The surface this antibody Fv covers is built from two helices of the target, a neighbouring stretch of strand and the loop that leads into it. It mixes aromatic and aliphatic side chains with charged ones. The target is an MPN domain-containing protein from Sphingomonadales, and the sequence may represent just one of its domains.

Target sequence: MRLAIPAGVPTPSTAGTQSGQRNHMHLNAMLLYLREQIFAHGGGNEHLHAIFLDADRGFLADRRIVSGNGTALALRMRALFTMALQIGSRSLIVAHNHPSGDCRPSVHDIAATRRMAAIAAALDIELLDHIIITPDRAYSMRAGGDL

Starting design: VH: EVQLVQSGAEVKKPGASVKVSCKASGYNILKAPIYWVRQAPGQGLEWIGEIVIPFDHRNFNEKFKSRATLTVDTSTSTAYLELSSLRSEDTAVYYCARLGPLAYWGQGTLVTVSS VL: DIQMTQSPSSLSASVGDRVTITCKASQNVYSNLAWFQQKPGKAPKGLIYSASTLQSGVPSRFSGSGSGTDFTLTISSLQPEDFATYYCQQNSFKSATFGQGTKVEIK

Folding the sequences together gives this model.
């Protein structure tokens, strides 16, 4: 199955550079960064990482999403959107790994992604993408038509 | 082997600027933020700021925001802190660090500001 | 700015004692809290990240707990090499503030 790469990656705020070529470079740099943040904890557990962006898709912060109480899905979404509102985020990119090492989305991943996008939209936040990452591959929910 | 190697000690007069370098080896500098932290003699650790290189993003402690500049040269894997308008209170050891699950600290750079 | 307050500022303990250091944040930092050890004349060394996860190579006598605003570093059986100053550090979003430090002296 072909891996999909997200299309709407943020451009840095530096002046005078070609946006098309910089967008391609920043996608690869973003994936390198996300892999490091996720796999530094080991690939044996599922880790969720979020990139919080402003209205112009400028980077504000990134964080590993952990939760304390309630069901796992509700806790992670609650934590994600609490942080998004505190940061003042207007768009998001989220990424996670599968302990299996397979980047193909499950039915549950697709449903969770669509629910996350709906909650984000109700809060005036755009979910730009949800990426499933392995050490050498990535799957984009948006490019794959699942978002 | 991951290392953060900093430039040597500096002595400066009040009103001058200092530029401390931090060379990363053993990893791609794009993989993690670089933090700058200082420690005055006999005092605790004080965060100056951070640079998130792949996103060209900087956060500063408000105390330093008007005087601190964070830059990077990715071709040499070297991060820089420049601190301007120095005063005697800026006398400290200055550290660069990579934090989080894979934490590494530079050896520190003593900056002494005296007339 | 998020303020981080450590308690106590210093303590003396014997080898084998259980040592507890607390850190309180002025705002919710979730689990975005780390602990560092610093020996005299040395750069700090990471002990714990994400409130409770040990850094690789850190002895199991060290543990961290807490979330939100109240955090604890515990040394279950103090060893002579644990003489150091300990710092907590929050890294929530736009800042990375340290506590004032806790000096642990071994009798």
């Amino acid at each position: 199955m072909r891996l999909a790469i997200p299309a709407g990656v943020p451009t840095p705020s530096t002046a005078g550079t070609q946006s098309g070529q910089r967008n391609h470079m920043h996608l690869n740099a973003m994936l390198l960064y996300l892999r490091e943040q996720i796999f530094a904890h080991g690939g044996g557990n599922e880790h969720l990482h979020a990139i919080f962006l402003d209205a112009d898709r400028g980077f504000l912060a990134d964080r590993r999403i952990v939760s304390g109480n309630g069901t796992a899905l509700a806790l992670r979404m609650r934590a994600l959107f609490t942080m998004a509102l505190q940061i003042g985020s207007r768009s998001l990119i989220v990424a996670h790994n599968h302990p299996s090492g397979d980047c193909r989305p499950s039915v549950h991943d697709i449903a969770a992604t669509r629910r996350m996008a709906a909650i984000a939209a109700a809060l005036d936040i755009e979910l730009l993408d949800h990426i499933i990452i392995t050490p050498d591959r990535a799957y984009s929910m948006r490019a794959g038509g699942d978002l | 082997e991951v290392q953060l190697v900093q430039s040597g000690a500096e002595v400066k007069k009040p009103g001058a600027s200092v530029k401390v370098s931090c060379k990363a080896s053993g990893y791609n500098i794009l993989k993690a933020p670089i933090y700058w932290v200082r420690q005055a003699p006999g005092q605790g650790l004080e965060w100056i700021g951070e640079i998130v290189i792949p996103f060209d993003h900087r956060n500063f402690n408000e105390k330093f925001k008007s005087r601190a500049t964070l830059t990077v040269d990715t071709s040499t894997s070297t991060a820089y802190l420049e601190l301007s308008s120095l005063r005697s209170e800026d006398t400290a050891v200055y550290y660069c660090a990579r934090l989080g699950p894979l934490a590494y600290w530079g050896q520190g750079t003593l900056v002494t500001v005296s007339s | 700015d998020i303020q981080m307050t450590q308690s106590p500022s210093s303590l003396s303990a014997s080898v084998g004692d259980r040592v507890t250091i607390t850190c309180k944040a002025s705002q919710n930092v979730y689990s975005n809290l780390a602990w560092f050890q610093q020996k005299p004349g040395k750069a700090p060394k990471g002990l714990i990240y994400s409130a409770s996860t040990l850094q690789s190579g850190v002895p199991s006598r060290f543990s961290g707990s807490g979330s939100g605003t109240d955090f604890t570093l515990t040394i279950s059986s103090l060893q002579p090499e644990d003489f150091a100053t300990y710092y907590c550090q929050q890294n929530s979003f736009k800042s990375a503030t340290f506590g004032q430090g806790t000096k642990v002296e071994i009798k």

Every structure and every verdict on binding here is computed, and none comes from an experiment. Binder residues carry the prefix H: for the heavy chain or L: for the light chain, and target residues have no prefix. Numbering runs sequentially along each chain and follows no antibody scheme.

In the starting model, the heavy chain lies along the helix running from A29 to H41. H:V52, H:P54 and H:F55 of CDR-H2 gather around Y33, with H:V52 and H:F55 also meeting the loop residue F59, while H:K31 and H:R98 form salt bridges with E36. The light chain reaches the strand at R63 and the second helix at T82, M83, Q86 and I87. Each variant is made from the incumbent, the best design so far, and compared with it.

The first variant, L:S92Y, is more likely to bind, by the model. The serine in CDR-L3 only grazes R63. Tyrosine lies against M83 and hydrogen-bonds to Q86, and the position gains a backbone hydrogen bond to R63. In exchange, L:Y30 lets go of M83 and L:F93 loses its own backbone bond to R63. The gain plausibly comes from a side chain long enough to reach the second helix, with a ring for the methionine and a hydroxyl for the glutamine. This variant becomes the incumbent.

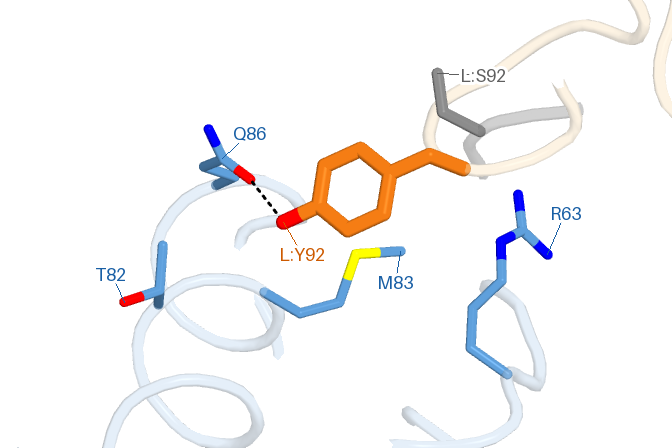
L:S92Y is shown near R63, T82, M83 and Q86, with the old side chain in gray, the new one in orange and the target's residues in blue. Only one of the repeated predictions is pictured each time, with dashes for its possible hydrogen bonds; the text follows the consensus of the predictions, so the two can differ.

With L:Y92P + L:F93N, predicted binding is far weaker. Proline keeps the backbone bond to R63 but gives up the tyrosine's contacts with M83 and Q86. Asparagine only skims the surface where phenylalanine rested on M83, Q86 and I87. L:Y30 returns to M83, yet this seems a poor substitute for two large side chains on a largely nonpolar patch. The loss cannot be divided between the edits, and neither is kept.

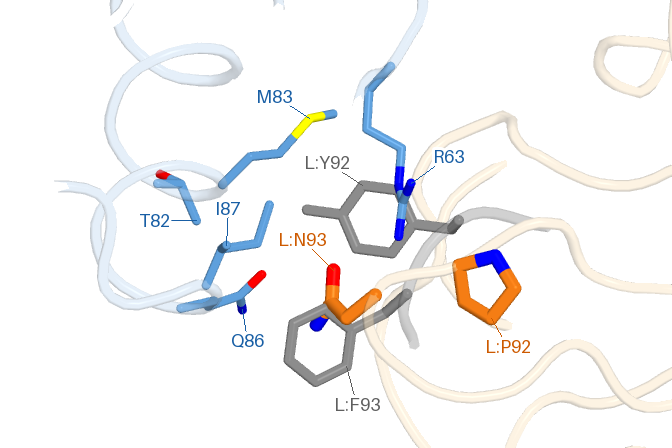
L:Y92P + L:F93N is shown with R63, T82, M83, Q86 and I87.

L:S31D is predicted to improve binding. In CDR-L1, a serine that merely brushes V66 gives way to an aspartate that forms a salt bridge with R64. The strand here carries two consecutive arginines, so a carboxylate is a natural partner, and the new charge pair is the likely source of the gain. The edit joins L:S92Y in the incumbent.

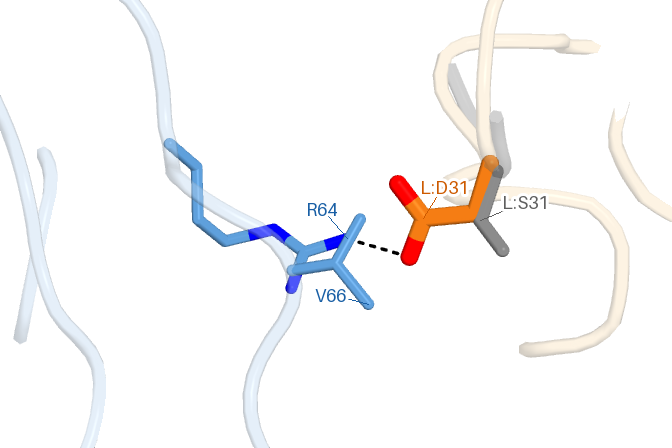
L:S31D is shown beside R64 and V66.

For H:K31E + H:P54V, predicted binding is stronger. Position H:31 in CDR-H1 keeps its contacts with L32 and E36 and its backbone hydrogen bond to Q37, but a salt bridge with E36 is replaced by two negative charges close together. In CDR-H2, valine touches A29 and Y33 just as proline did. These contacts do not explain the improvement, and neither edit can be credited alone. The result does show that the lysine's salt bridge is dispensable in this setting. Both edits are carried forward.

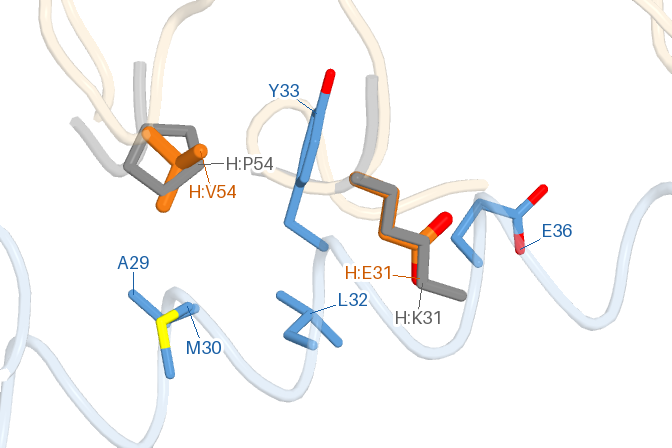
H:K31E + H:P54V is shown with A29, M30, L32, Y33 and E36.

H:L102I leaves predicted binding about the same. The leucine in CDR-H3 rests on A40, whereas isoleucine, which branches closer to the backbone, makes no lasting contact with the target. The contact with A40 therefore appears to contribute little. The incumbent keeps its leucine.

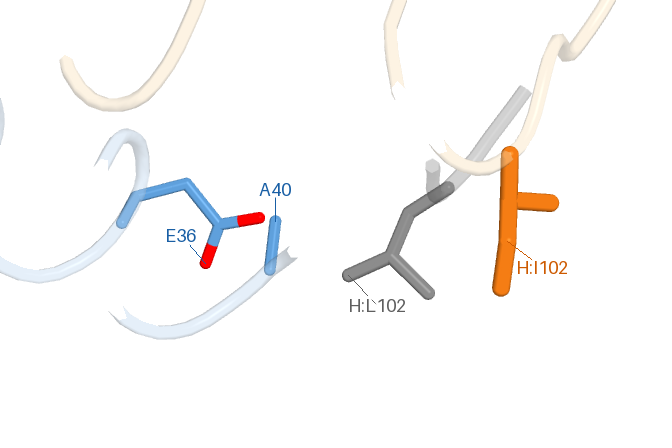
H:L102I is shown near E36 and A40.

The variant H:P33M + L:Y49V is much less likely to bind, by the model. Neither original residue touches the target more than lightly: the CDR-H1 proline is near Y33 and Q37, and the framework tyrosine near A40 and H41. Methionine only grazes Y33 and D62, and valine only H41. Elsewhere, H:P101 gains a contact with Q37, while H:H57 loses its hold on L60, including a hydrogen bond to that residue's backbone. The original residues may help position the binding loops, although the direct contacts say little about so large a drop. The incumbent stands.

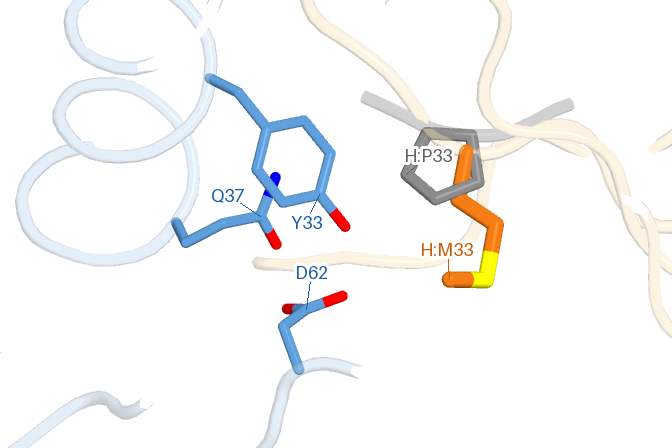
H:P33M is shown with Y33, Q37 and D62.

H:V52I + H:F55S is predicted to impair binding severely. Isoleucine preserves the valine's contacts with Y33 and F59. Serine, however, retains only F59 from a hydrophobic cluster in which the phenylalanine also met Y33 and I51. Removing the ring is the more evident explanation, though the extra bulk at H:52 may contribute. Both edits are discarded.

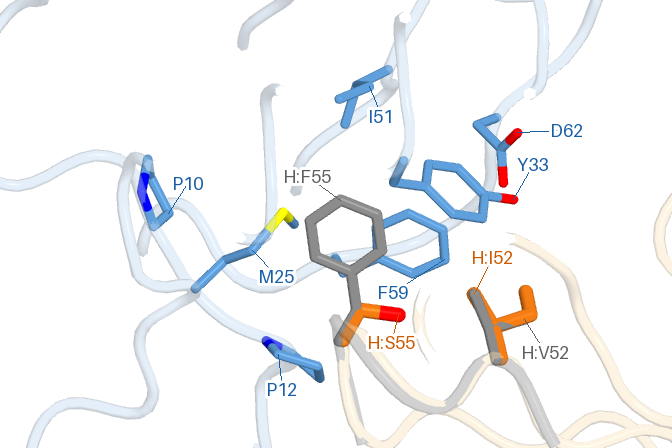
H:V52I + H:F55S is shown among target residues including Y33, I51 and F59.

Predicted binding is also far weaker with H:P33Y + H:V54I. In the incumbent, the proline sits at the fringe of Y33 and Q37, and the valine lies against A29 and Y33. The variant yields no reliable model of the complex, so its contacts cannot be read. Two larger side chains near the same helix could crowd it, but that remains conjecture, and the incumbent is unchanged.

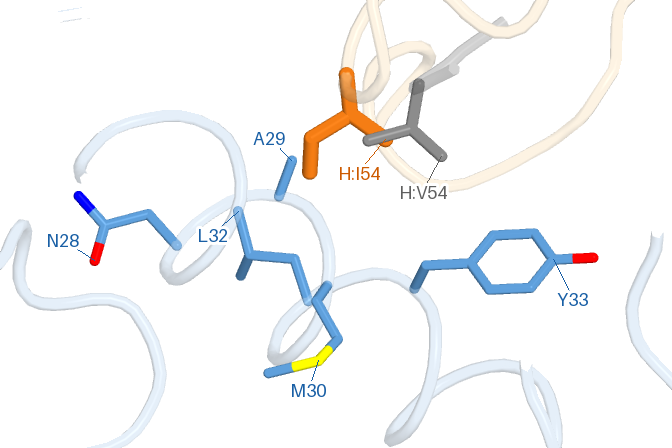
H:V54I is shown near A29, L32 and Y33.

H:A32E + H:R98N is predicted to be harmful. The alanine in CDR-H1 has only slight contact with Y33 and Q37, while glutamate presses against E36, bringing like charges together. In CDR-H3, asparagine loses the arginine's salt bridge with E36 and finds no stable replacement, and H:L102 slips off A40. A nearby acid was tolerated at H:31, but H:R98 was still present then. Adding another while removing that positive partner probably leaves too much unbalanced negative charge. The pair is not kept.

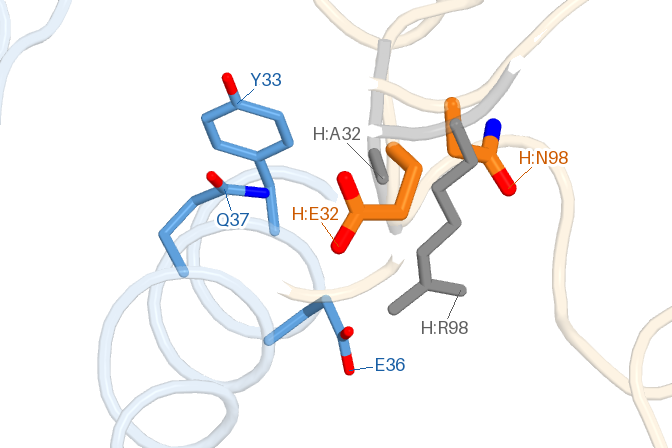
H:A32E + H:R98N is shown with Y33, E36 and Q37.

H:L102F is predicted to be harmless, though no help. Despite its size, phenylalanine makes less contact with A40 than leucine does, and H:H57 again loses its contacts with L60. Together with the isoleucine variant, this suggests that H:102 accepts different hydrophobic shapes. It also suggests that losing L60 is not enough to explain the drop seen with H:P33M + L:Y49V. Leucine stays.

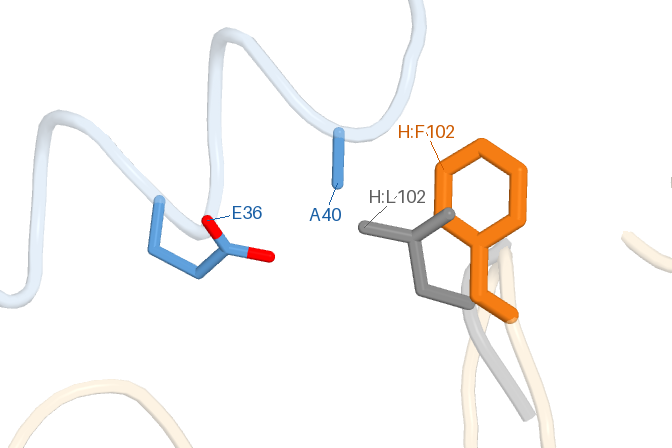
H:L102F is shown beside E36 and A40.

H:A32P + L:F93I makes predicted binding much weaker. Proline, like the alanine before it, only brushes the helix, now at E36 and Q37. Isoleucine keeps the phenylalanine's contacts with Q86 and I87 but misses M83. L:Y92 gains a hydrogen bond to Q86 relative to the incumbent's model, and H:L102 leaves A40. These modest shifts do not clearly account for the result. A second proline beside H:P33 may strain CDR-H1, or isoleucine may fit CDR-L3 poorly. Neither edit is carried forward.

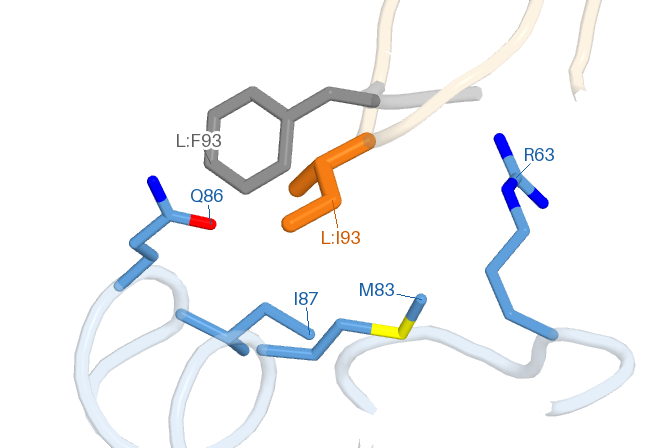
L:F93I is shown with R63, M83, Q86 and I87.

H:F55A + L:Y49L is less likely to bind, by the model. Alanine, like serine at this position, holds on to F59 but loses Y33 and I51. Leucine at L:49 keeps only a faint contact with H41, where tyrosine lightly touched both A40 and H41. Although the edits are paired, the repeated pattern supports a need for the large ring at H:55. The incumbent remains.

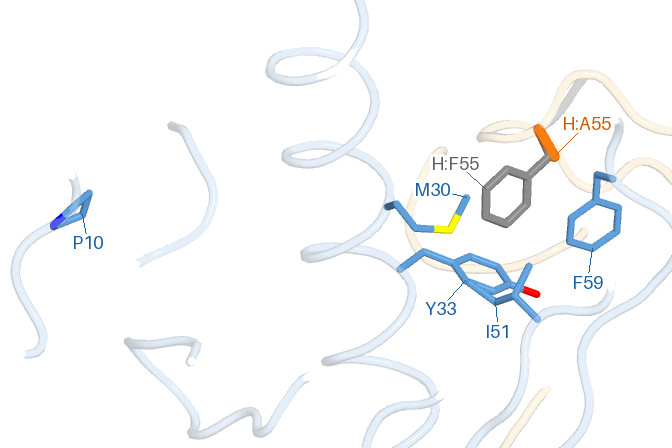
H:F55A is shown near Y33, I51 and F59.

H:A32L + H:F55L is predicted to be very harmful. No dependable bound arrangement emerges, so it is unknown whether leucine could replace phenylalanine against Y33, I51 and F59. The other edit puts a bulky side chain where alanine just reaches Y33 and Q37, and could be disruptive by itself. Both are dropped.

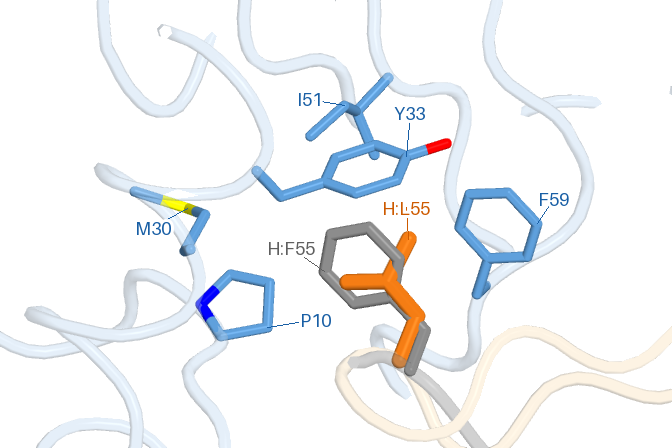
H:F55L is shown with target residues including Y33, I51 and F59.

With H:P33F + L:Y30K, the design is far less likely to bind, by the model. Again the complex cannot be modelled with confidence. The edits remove the proline bordering Y33 and Q37 and a CDR-L1 tyrosine that, in the incumbent, lies against V66. An aromatic ring may be too large for H:33, and lysine would add positive charge near R63 and R64, but neither idea is tested alone. The incumbent is retained.

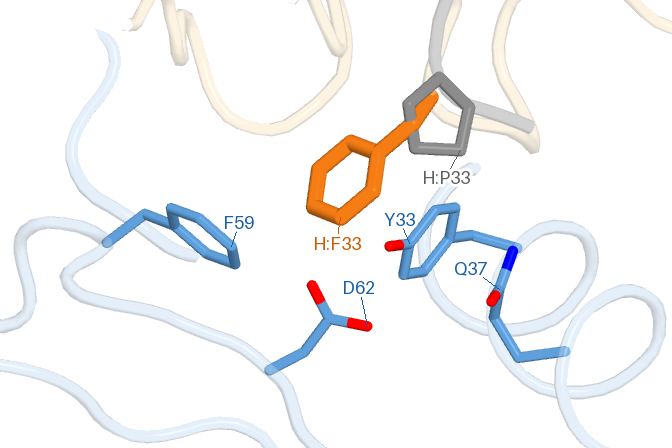
H:P33F is shown with Y33, Q37, F59 and D62.

L:N32D + L:F93L is predicted to be helpful. The asparagine in CDR-L1 hardly reaches R64, whereas aspartate forms a salt bridge with R63, which L:D31 now engages as well. Leucine leaves the phenylalanine's site on M83, Q86 and I87 and settles against F52, A61 and R63. L:Y30 comes to lie against R63 and M83, while L:Y92 loses its backbone bond to R63. Better charge pairing and a new hydrophobic fit could both contribute. This variant becomes the incumbent.

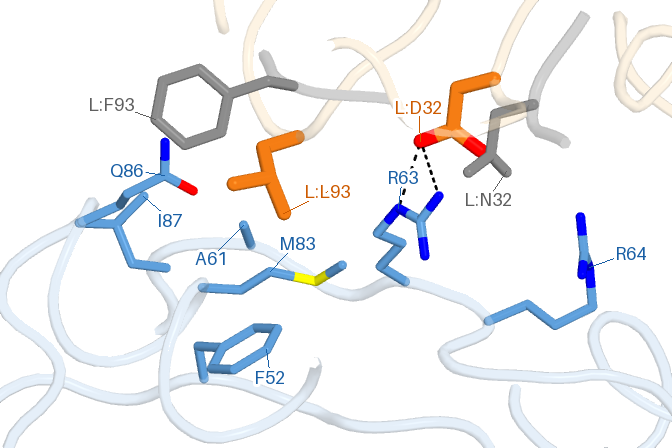
L:N32D + L:F93L is shown with F52, A61, R63, R64, M83, Q86 and I87.

That incumbent is the best design overall, combining H:K31E + H:P54V with L:S31D + L:N32D + L:S92Y + L:F93L. Its predicted binding is far stronger than that of the starting design, and its interface is modelled with confidence.

Final design: VH: EVQLVQSGAEVKKPGASVKVSCKASGYNILEAPIYWVRQAPGQGLEWIGEIVIVFDHRNFNEKFKSRATLTVDTSTSTAYLELSSLRSEDTAVYYCARLGPLAYWGQGTLVTVSS VL: DIQMTQSPSSLSASVGDRVTITCKASQNVYDDLAWFQQKPGKAPKGLIYSASTLQSGVPSRFSGSGSGTDFTLTISSLQPEDFATYYCQQNYLKSATFGQGTKVEIK

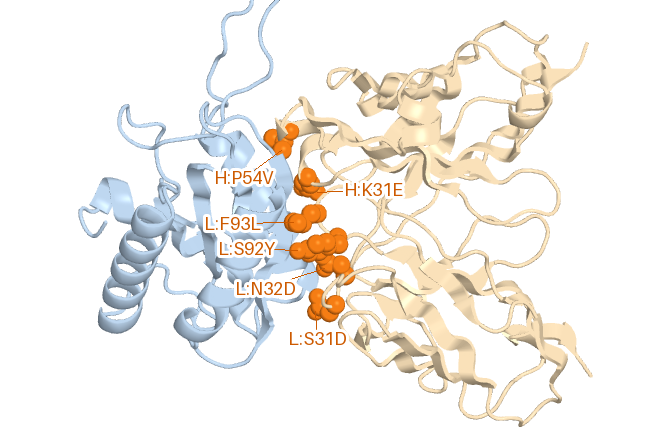
The whole final complex is shown with the target in pale blue, the binder in pale orange and the side chains that differ from the start as orange spheres.

The predictions favor a binder that meets the target's R63 and R64 with acidic side chains at L:31 and L:32, and its M83 and Q86 with a tyrosine at L:92. The evidence is clearest for L:D31 and L:Y92, each introduced alone. At L:93 they favor a hydrophobic residue, either phenylalanine on the second helix or, alongside L:D32, leucine on the strands. On the heavy chain, they favor phenylalanine at H:55 and valines at H:52 and H:54 around Y33 and F59, with arginine at H:98 to pair with E36. H:31 need not be positive, and H:102 tolerates several hydrophobic side chains.

The changes to avoid are known only from paired edits, so each is a caution. Predicted binding falls in variants that shrink H:F55, replace H:A32 or H:P33, remove H:R98, exchange the tyrosines at L:30, L:49 or L:92, or put asparagine or isoleucine at L:93.